The site on this target, a [ribosomal protein bS18]-alanine N-acetyltransferase from Eubacteriales, poses a problem of mixed chemistry. Its strands carry hydrophobic side chains among glutamates and an arginine, so a binder has to cover the greasy parts while leaving the charges either paired or solvated. The binder here is a nanobody. Every effect on binding described below, like every structure, is predicted by computation rather than measured.

Target sequence: MILIEKDNNTDLCRDIGVIEKECFSVPWTSRSIESQVLTDGSVAALIRDDRSDNRPVGYICGQSVSDECELYRIAVLPAYRKQGAADLLMTYFLDKCRESGIKNVFLEVRCDNEPAKRLYEKHGFCEVGRRRNYYTEPICDALIYKAEL

Starting nanobody: EVQLVESGGGLVQAGGSLRLFCAASGFLFGIYIIAWLRQAPGKRREWVADIYDEGRTNYADSVKDRFTISRDNAKNTVSLQMNSLKPEDTAIYFCARELLDADVDDRDDEDKYDYWGQGTQVTVSS

Numbering runs sequentially along each chain and follows no antibody scheme. In the starting model, Leu28 of the binder's CDR1 lies against target Val65, Glu68, Cys69, Glu70 and Phe106. Binder Ile31 also meets Phe106, and binder Tyr32 hydrogen-bonds to Glu68. Binder Ile33, Tyr52 and Asp53 gather around target Arg131, while Leu100 and Asp101 of CDR3 reach target Val128. Each candidate is made by mutating the parent, the best nanobody so far.

Candidate 1 carries Leu100Ile, which is expected to help. In CDR3, the leucine rests on target Phe106 and Val128; isoleucine keeps both and adds target Ile144. Moving the branch nearer the backbone seems to fit this hydrophobic patch better. Elsewhere, binder Tyr32 settles against target Glu68, and binder Leu28 loses touch with Phe106. This candidate becomes the parent.

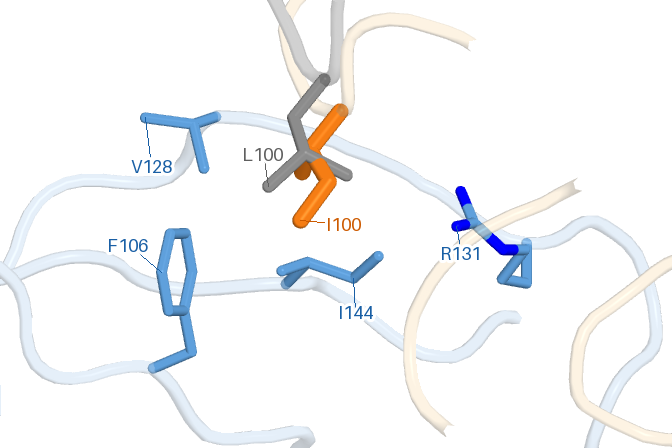
Leu100Ile, with the old side chain in gray, the new one in orange, and target Phe106, Val128, Arg131 and Ile144 in blue. Each close-up shows one of several predicted models, with close polar atoms joined by dashes; the text goes by what most predictions agree on, which may be fewer bonds.

Candidate 2, Leu28Phe/Glu54Arg, is expected to hurt badly. In the parent, Leu28 nestles against target Val65 and the stretch from Glu68 to Glu70, and Glu54 of CDR2 leans on target Tyr134. The mutant cannot be placed reliably on the target, so the bulkier ring, the reversed charge or both could be responsible.

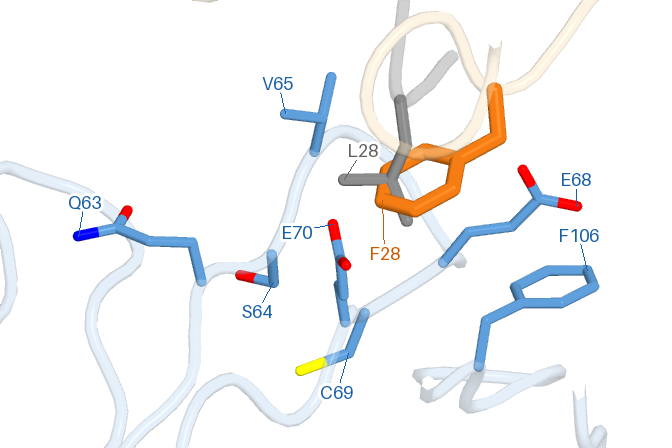
Leu28Phe beside target Val65, Glu68, Cys69, Glu70 and Phe106.

Arg56Gln/Ile100Leu, in candidate 3, is predicted to hurt a great deal. The restored leucine holds only target Phe106, giving up Val128 and Ile144, which agrees with the earlier preference for isoleucine. Arg56 in CDR2 merely grazes target Arg131 and Arg132, and glutamine grazes just the latter, though it may still share in the cost.

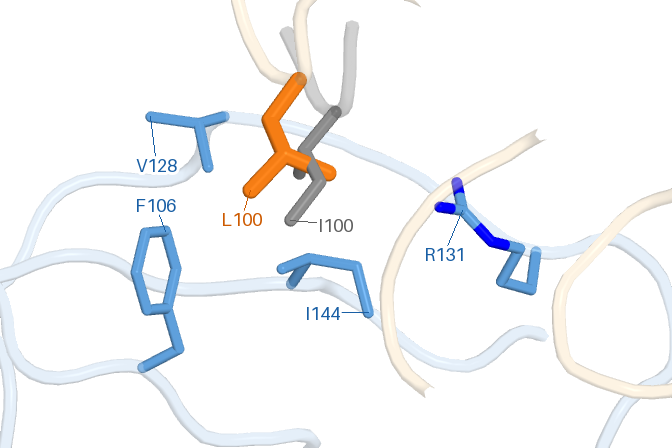
Ile100Leu with target Phe106, Val128, Arg131 and Ile144.

Candidate 4 combines Gly26Ser/Tyr32Arg/Arg56Tyr, and the set is expected to hurt severely. Binder Gly26 and Arg56 sit at the fringe of the interface, whereas Tyr32 lies against target Glu68 and hydrogen-bonds to it. An arginine could in principle pair with that glutamate, but no dependable complex emerges, and the loss cannot be assigned to one mutation.

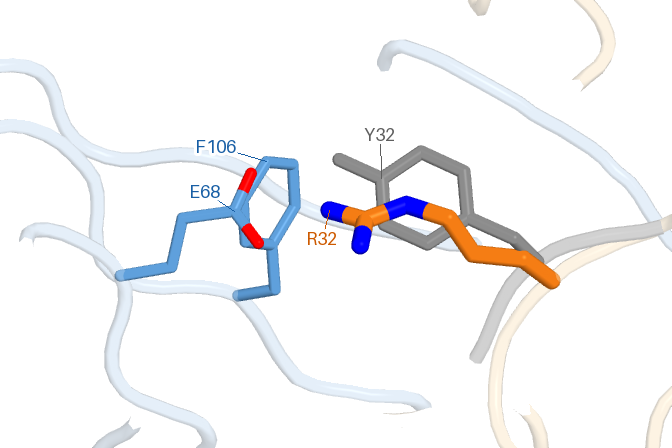
Tyr32Arg laid onto the parent's pose, near target Glu68 and Phe106.

Leu28Thr stands alone in candidate 5 and is expected to hurt. Threonine keeps the backbone hydrogen bond to target Glu68 and adds one from its side chain, but it no longer reaches target Val65 or Glu70. Binder Tyr32 also stops packing against Glu68. The new polar bond apparently does not repay the lost coverage.

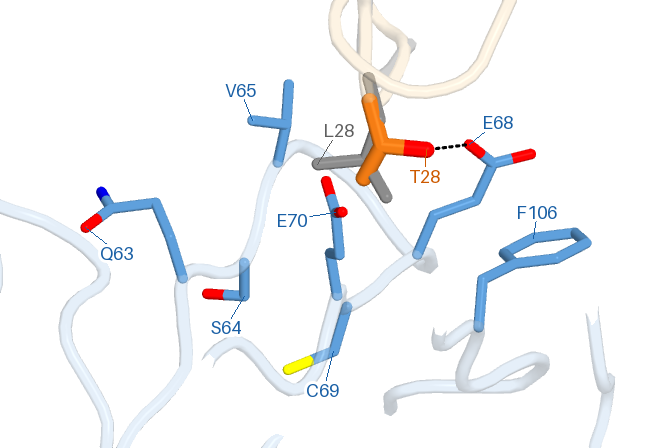
Leu28Thr among target Val65, Glu68, Cys69 and Glu70.

Candidate 6, Ile31Pro/Ile100Gly/Asp101Pro, is expected to hurt greatly. The replaced residues together cover target Phe106, Val128 and Ile144, and the backbone of binder Ile31 hydrogen-bonds to target Arg131. The mutant's placement is uncertain. Glycine removes a hydrophobic side chain and prolines restrict the backbone, so both packing and loop shape may suffer.

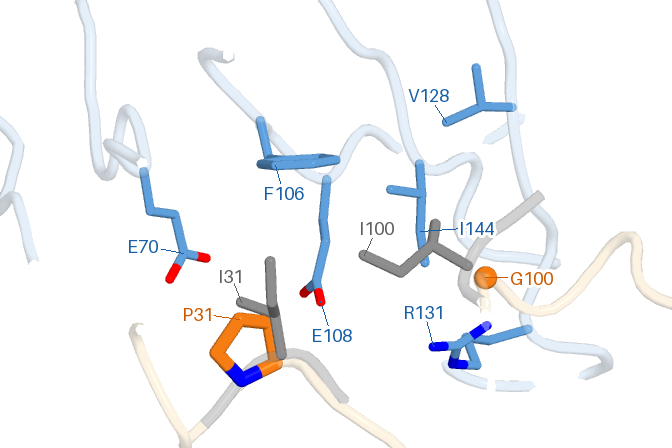
Ile31Pro and Ile100Gly superimposed on the parent's pose, with target Phe106, Val128, Arg131 and Ile144.

In candidate 7, Leu28Met/Glu54Leu is predicted to hurt. Met28 keeps target Val65 and Glu68 but trades Cys69 and Glu70 for Gln63 and Ser64. Leu54 stays on target Tyr134, adds a backbone hydrogen bond to it and reaches target Glu108, while binder Arg56 bonds to the backbone of target Asn133. Given these gains, the contacts do not readily explain the result.

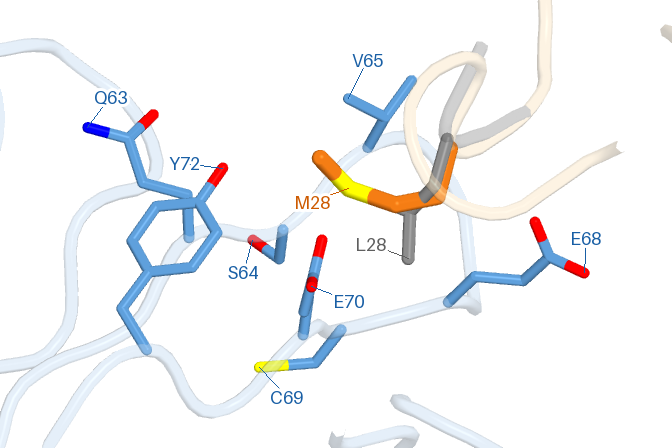
Leu28Met alongside target Gln63, Ser64, Val65, Glu68, Cys69 and Glu70.

Candidate 8 brings Glu54Asp/Ile100Thr, expected to hurt substantially. Aspartate shortens the side chain that meets target Tyr134. Threonine keeps isoleucine's branching but brings a hydroxyl to the position facing target Phe106, Val128 and Ile144, plausibly a poor match. With no trustworthy model of the complex, this remains an inference.

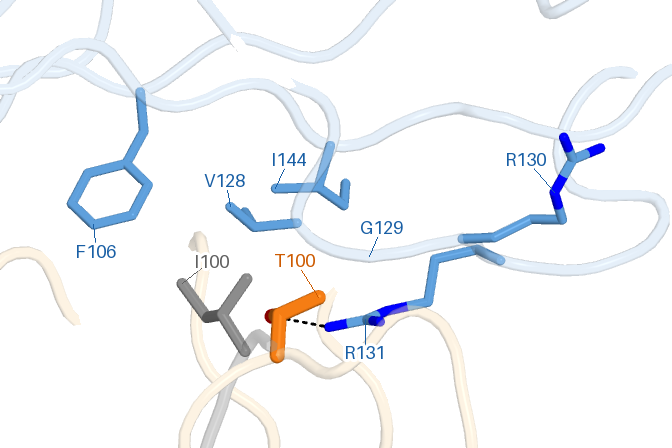
Ile100Thr near target Phe106, Val128, Arg131 and Ile144.

Tyr32Trp/Tyr52Asn/Asp53Tyr makes up candidate 9 and is expected to hurt heavily. It enlarges the ring beside target Glu68 and removes both the Tyr52 ring that lies on target Arg131 and the Asp53 carboxylate that forms a salt bridge with it. No clear binding mode is found. Stripping the arginine of these partners is one plausible cause.

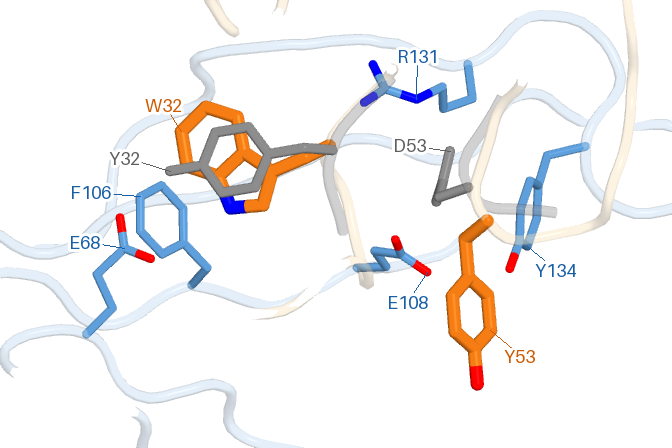
Asp53Tyr and Tyr32Trp placed on the parent's pose, with target Glu68, Phe106, Glu108, Arg131 and Tyr134.

Candidate 10, Ile33Gln/Arg56Met, is expected to hurt. Ile33 of CDR1 presses against target Arg131, which glutamine only brushes, and binder Tyr52 loses its packing there too. Met56 has no lasting contact where arginine had faint ones. The flat face and carbon chain of target Arg131 may prefer a nonpolar neighbor, although neither mutation is isolated.

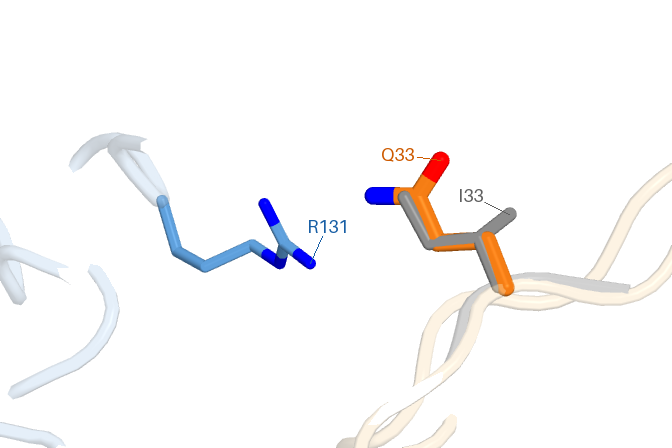
Ile33Gln next to target Arg131.

For candidate 11, Leu28Phe/Asp53Lys, the prediction is that it hurts sharply. Binder Asp53 sits close to the like charge of target Glu108, which lysine might relieve, but lysine would also replace the salt bridge to target Arg131 with a repulsion. Phenylalanine again adds bulk where leucine meets target Val65 and Cys69. The complex is too uncertain to separate these effects.

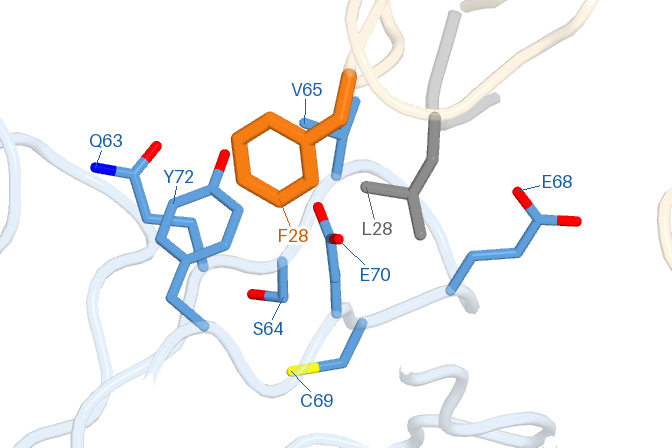
Leu28Phe with target Val65, Glu68, Cys69, Glu70 and Tyr72.

Candidate 12 carries Leu28Thr/Asp53Arg/Asp105Asn and is expected to hurt badly. It yields no credible bound structure. Threonine alone costs less, so the other mutations probably add to the damage. Arg53 is the likelier suspect, since it forfeits the salt bridge to target Arg131, while Asp105 in CDR3 has no stable target contact to lose.

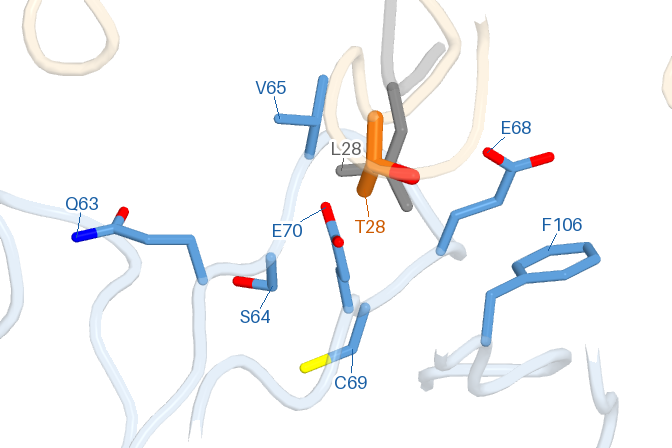
Leu28Thr facing target Val65, Glu68, Cys69, Glu70 and Phe106.

Leu28Trp, the only mutation in candidate 13, is expected to hurt severely. Leucine fits against target Val65, Glu68, Cys69 and Glu70, but with tryptophan the nanobody finds no well-defined position. The indole is probably too large, which suggests that hydrophobicity alone is not enough here.

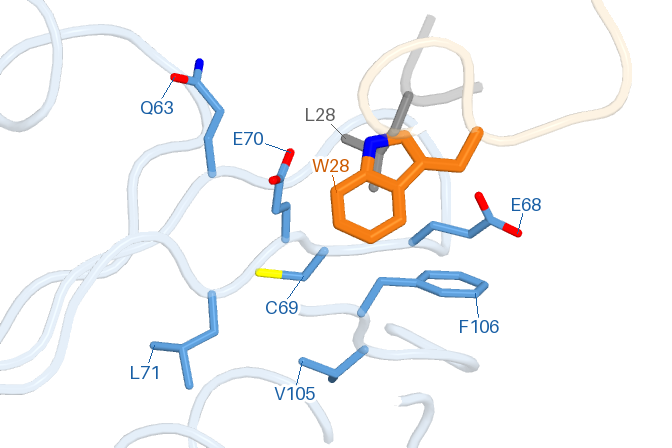
Leu28Trp amid target Gln63, Glu68, Cys69, Glu70 and Phe106.

Candidate 14 tries Leu28Asn, predicted to hurt greatly. Asparagine is close to leucine in size and branching, yet this mutant also lacks a reliable placement. An amide is costly to take out of water and is likely a poor substitute for the methyl groups lying by target Val65 and Cys69.

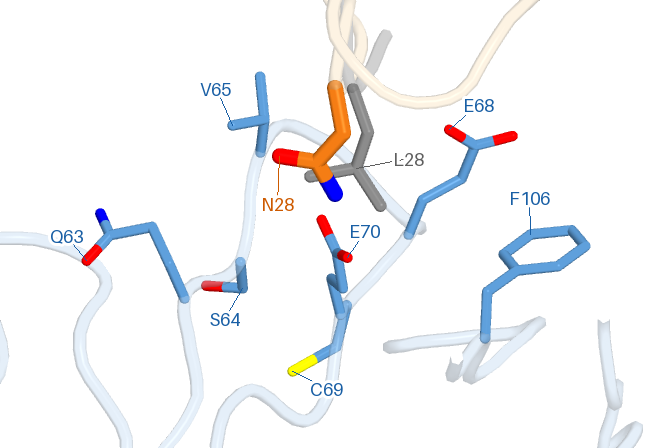
Leu28Asn beside target Val65, Glu68, Cys69 and Glu70.

Ile33Leu/Ile100Val, candidate 15, is expected to hurt. Leu33 only skims target Arg131, where isoleucine packs. Val100 lets go of target Phe106 and Ile144 and keeps only a light touch on Val128 and Gly129, while binder Leu99 picks up contact with Phe106. Even conservative swaps appear to loosen these patches, though their separate costs are unknown.

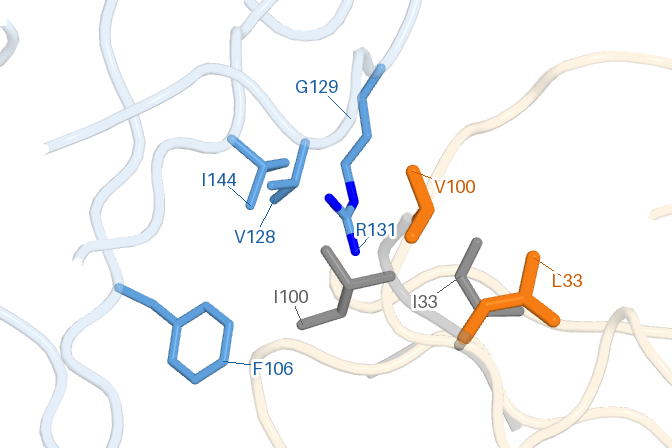
Ile100Val and Ile33Leu with target Phe106, Val128, Gly129, Arg131 and Ile144.

In candidate 16, Leu28Val is expected to hurt. Valine retains target Glu68, Cys69 and Glu70, along with the backbone hydrogen bond, but falls short of Val65, and binder Tyr32 no longer packs against Glu68. Threonine shows these same losses, which suggests that leucine's extra reach matters.

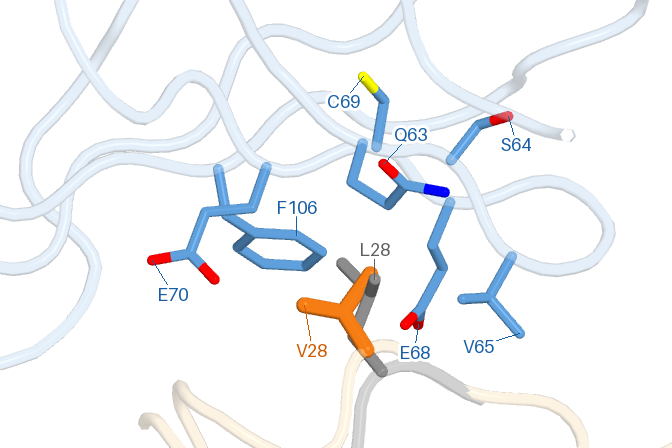
Leu28Val near target Val65, Glu68, Cys69 and Glu70.

Candidate 17 combines Gly26Tyr/Phe27Val/Tyr32Phe, and the set is expected to help. CDR1 positions 26 and 27 remain in glancing contact with the target. Without its hydroxyl, binder residue 32 gives up the hydrogen bond to target Glu68 and lies against target Phe106 instead. Arg97 of CDR3 now forms a salt bridge with Glu68, and binder Ile31 gains target Glu108 and Ile144. Pairing ring with ring and charge with charge is a plausible source of the gain, but no mutation is tested alone. This candidate becomes the parent.

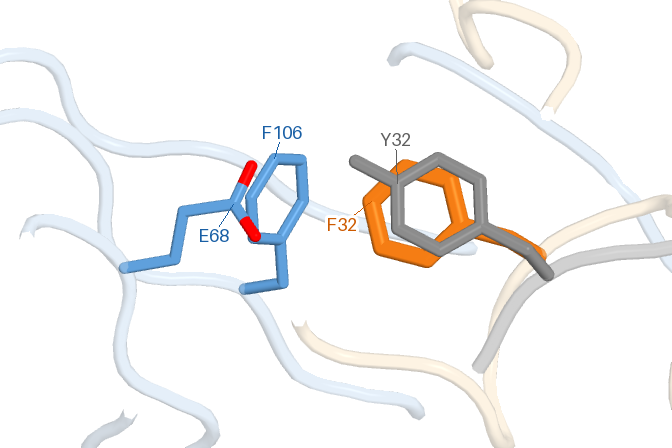
Tyr32Phe with target Glu68 and Phe106.

Candidate 18, Ile31Met/Asp106Asn, is expected to help. Like the isoleucine it replaces in CDR1, methionine touches target Glu70, Phe106, Glu108 and Ile144 and makes a backbone hydrogen bond to target Arg131; it loses target Leu107. Binder residue 106, in CDR3, has no persistent contact in either form. A flexible side chain may settle more easily, or shedding a negative charge may suit a site rich in glutamate, but the contacts do not explain the gain. Both mutations are kept.

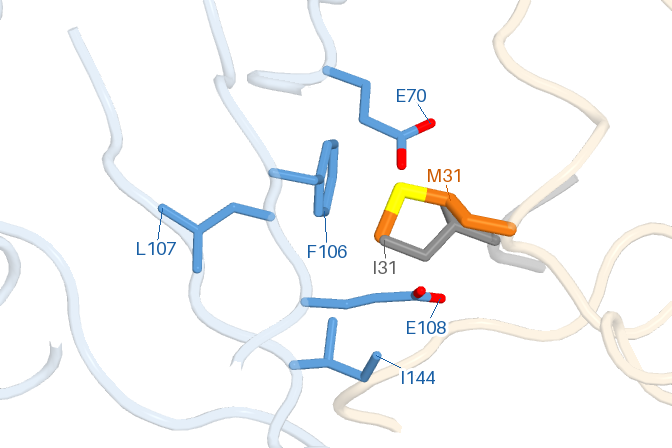
Ile31Met among target Glu70, Phe106, Leu107, Glu108 and Ile144.

The best design overall is candidate 18, which differs from the start by Gly26Tyr/Phe27Val/Ile31Met/Tyr32Phe/Leu100Ile/Asp106Asn. Together these mutations are expected to help greatly, and the interface is modelled with confidence.

Final nanobody: EVQLVESGGGLVQAGGSLRLFCAASYVLFGMFIIAWLRQAPGKRREWVADIYDEGRTNYADSVKDRFTISRDNAKNTVSLQMNSLKPEDTAIYFCARELIDADVDNRDDEDKYDYWGQGTQVTVSS

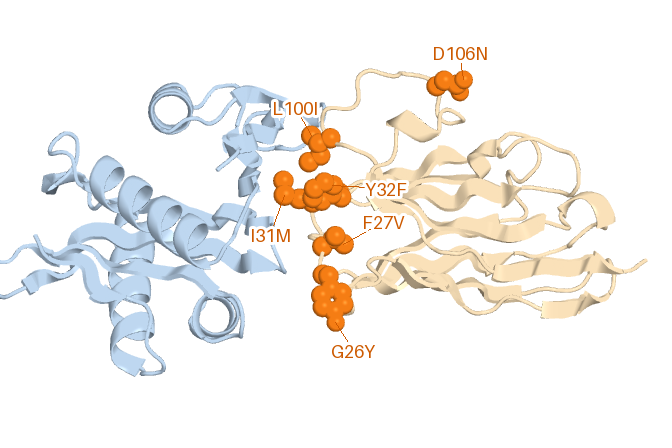
The whole final complex, with the target in pale blue, the binder in pale orange and the side chains that differ from the start as orange spheres.

Against this target, the predictions favor closely fitted hydrophobic side chains over the strands. Binder position 28 wants leucine, spanning target Val65 and Glu68 to Glu70: the shorter valine and threonine are expected to hurt, and bulky tryptophan or polar asparagine much more. Position 100 does best with isoleucine, which covers target Phe106, Val128 and Ile144 together. Binder Met31 and Phe32 complete the cluster around Phe106, though each arrives in company with other mutations.

The favored design also gives the target's charges partners. Binder Arg97 pairs with target Glu68, and binder Asp53 with target Arg131, against which binder Ile33 and Tyr52 also lie; binder Glu54 rests on target Tyr134. On the evidence of combined mutations, the predictions argue against a positive charge at binder position 53, polar replacements at 33 or 52, small or polar residues at 100, and prolines at 31 and 101. They give no support to buying an extra hydrogen bond at the price of hydrophobic fit.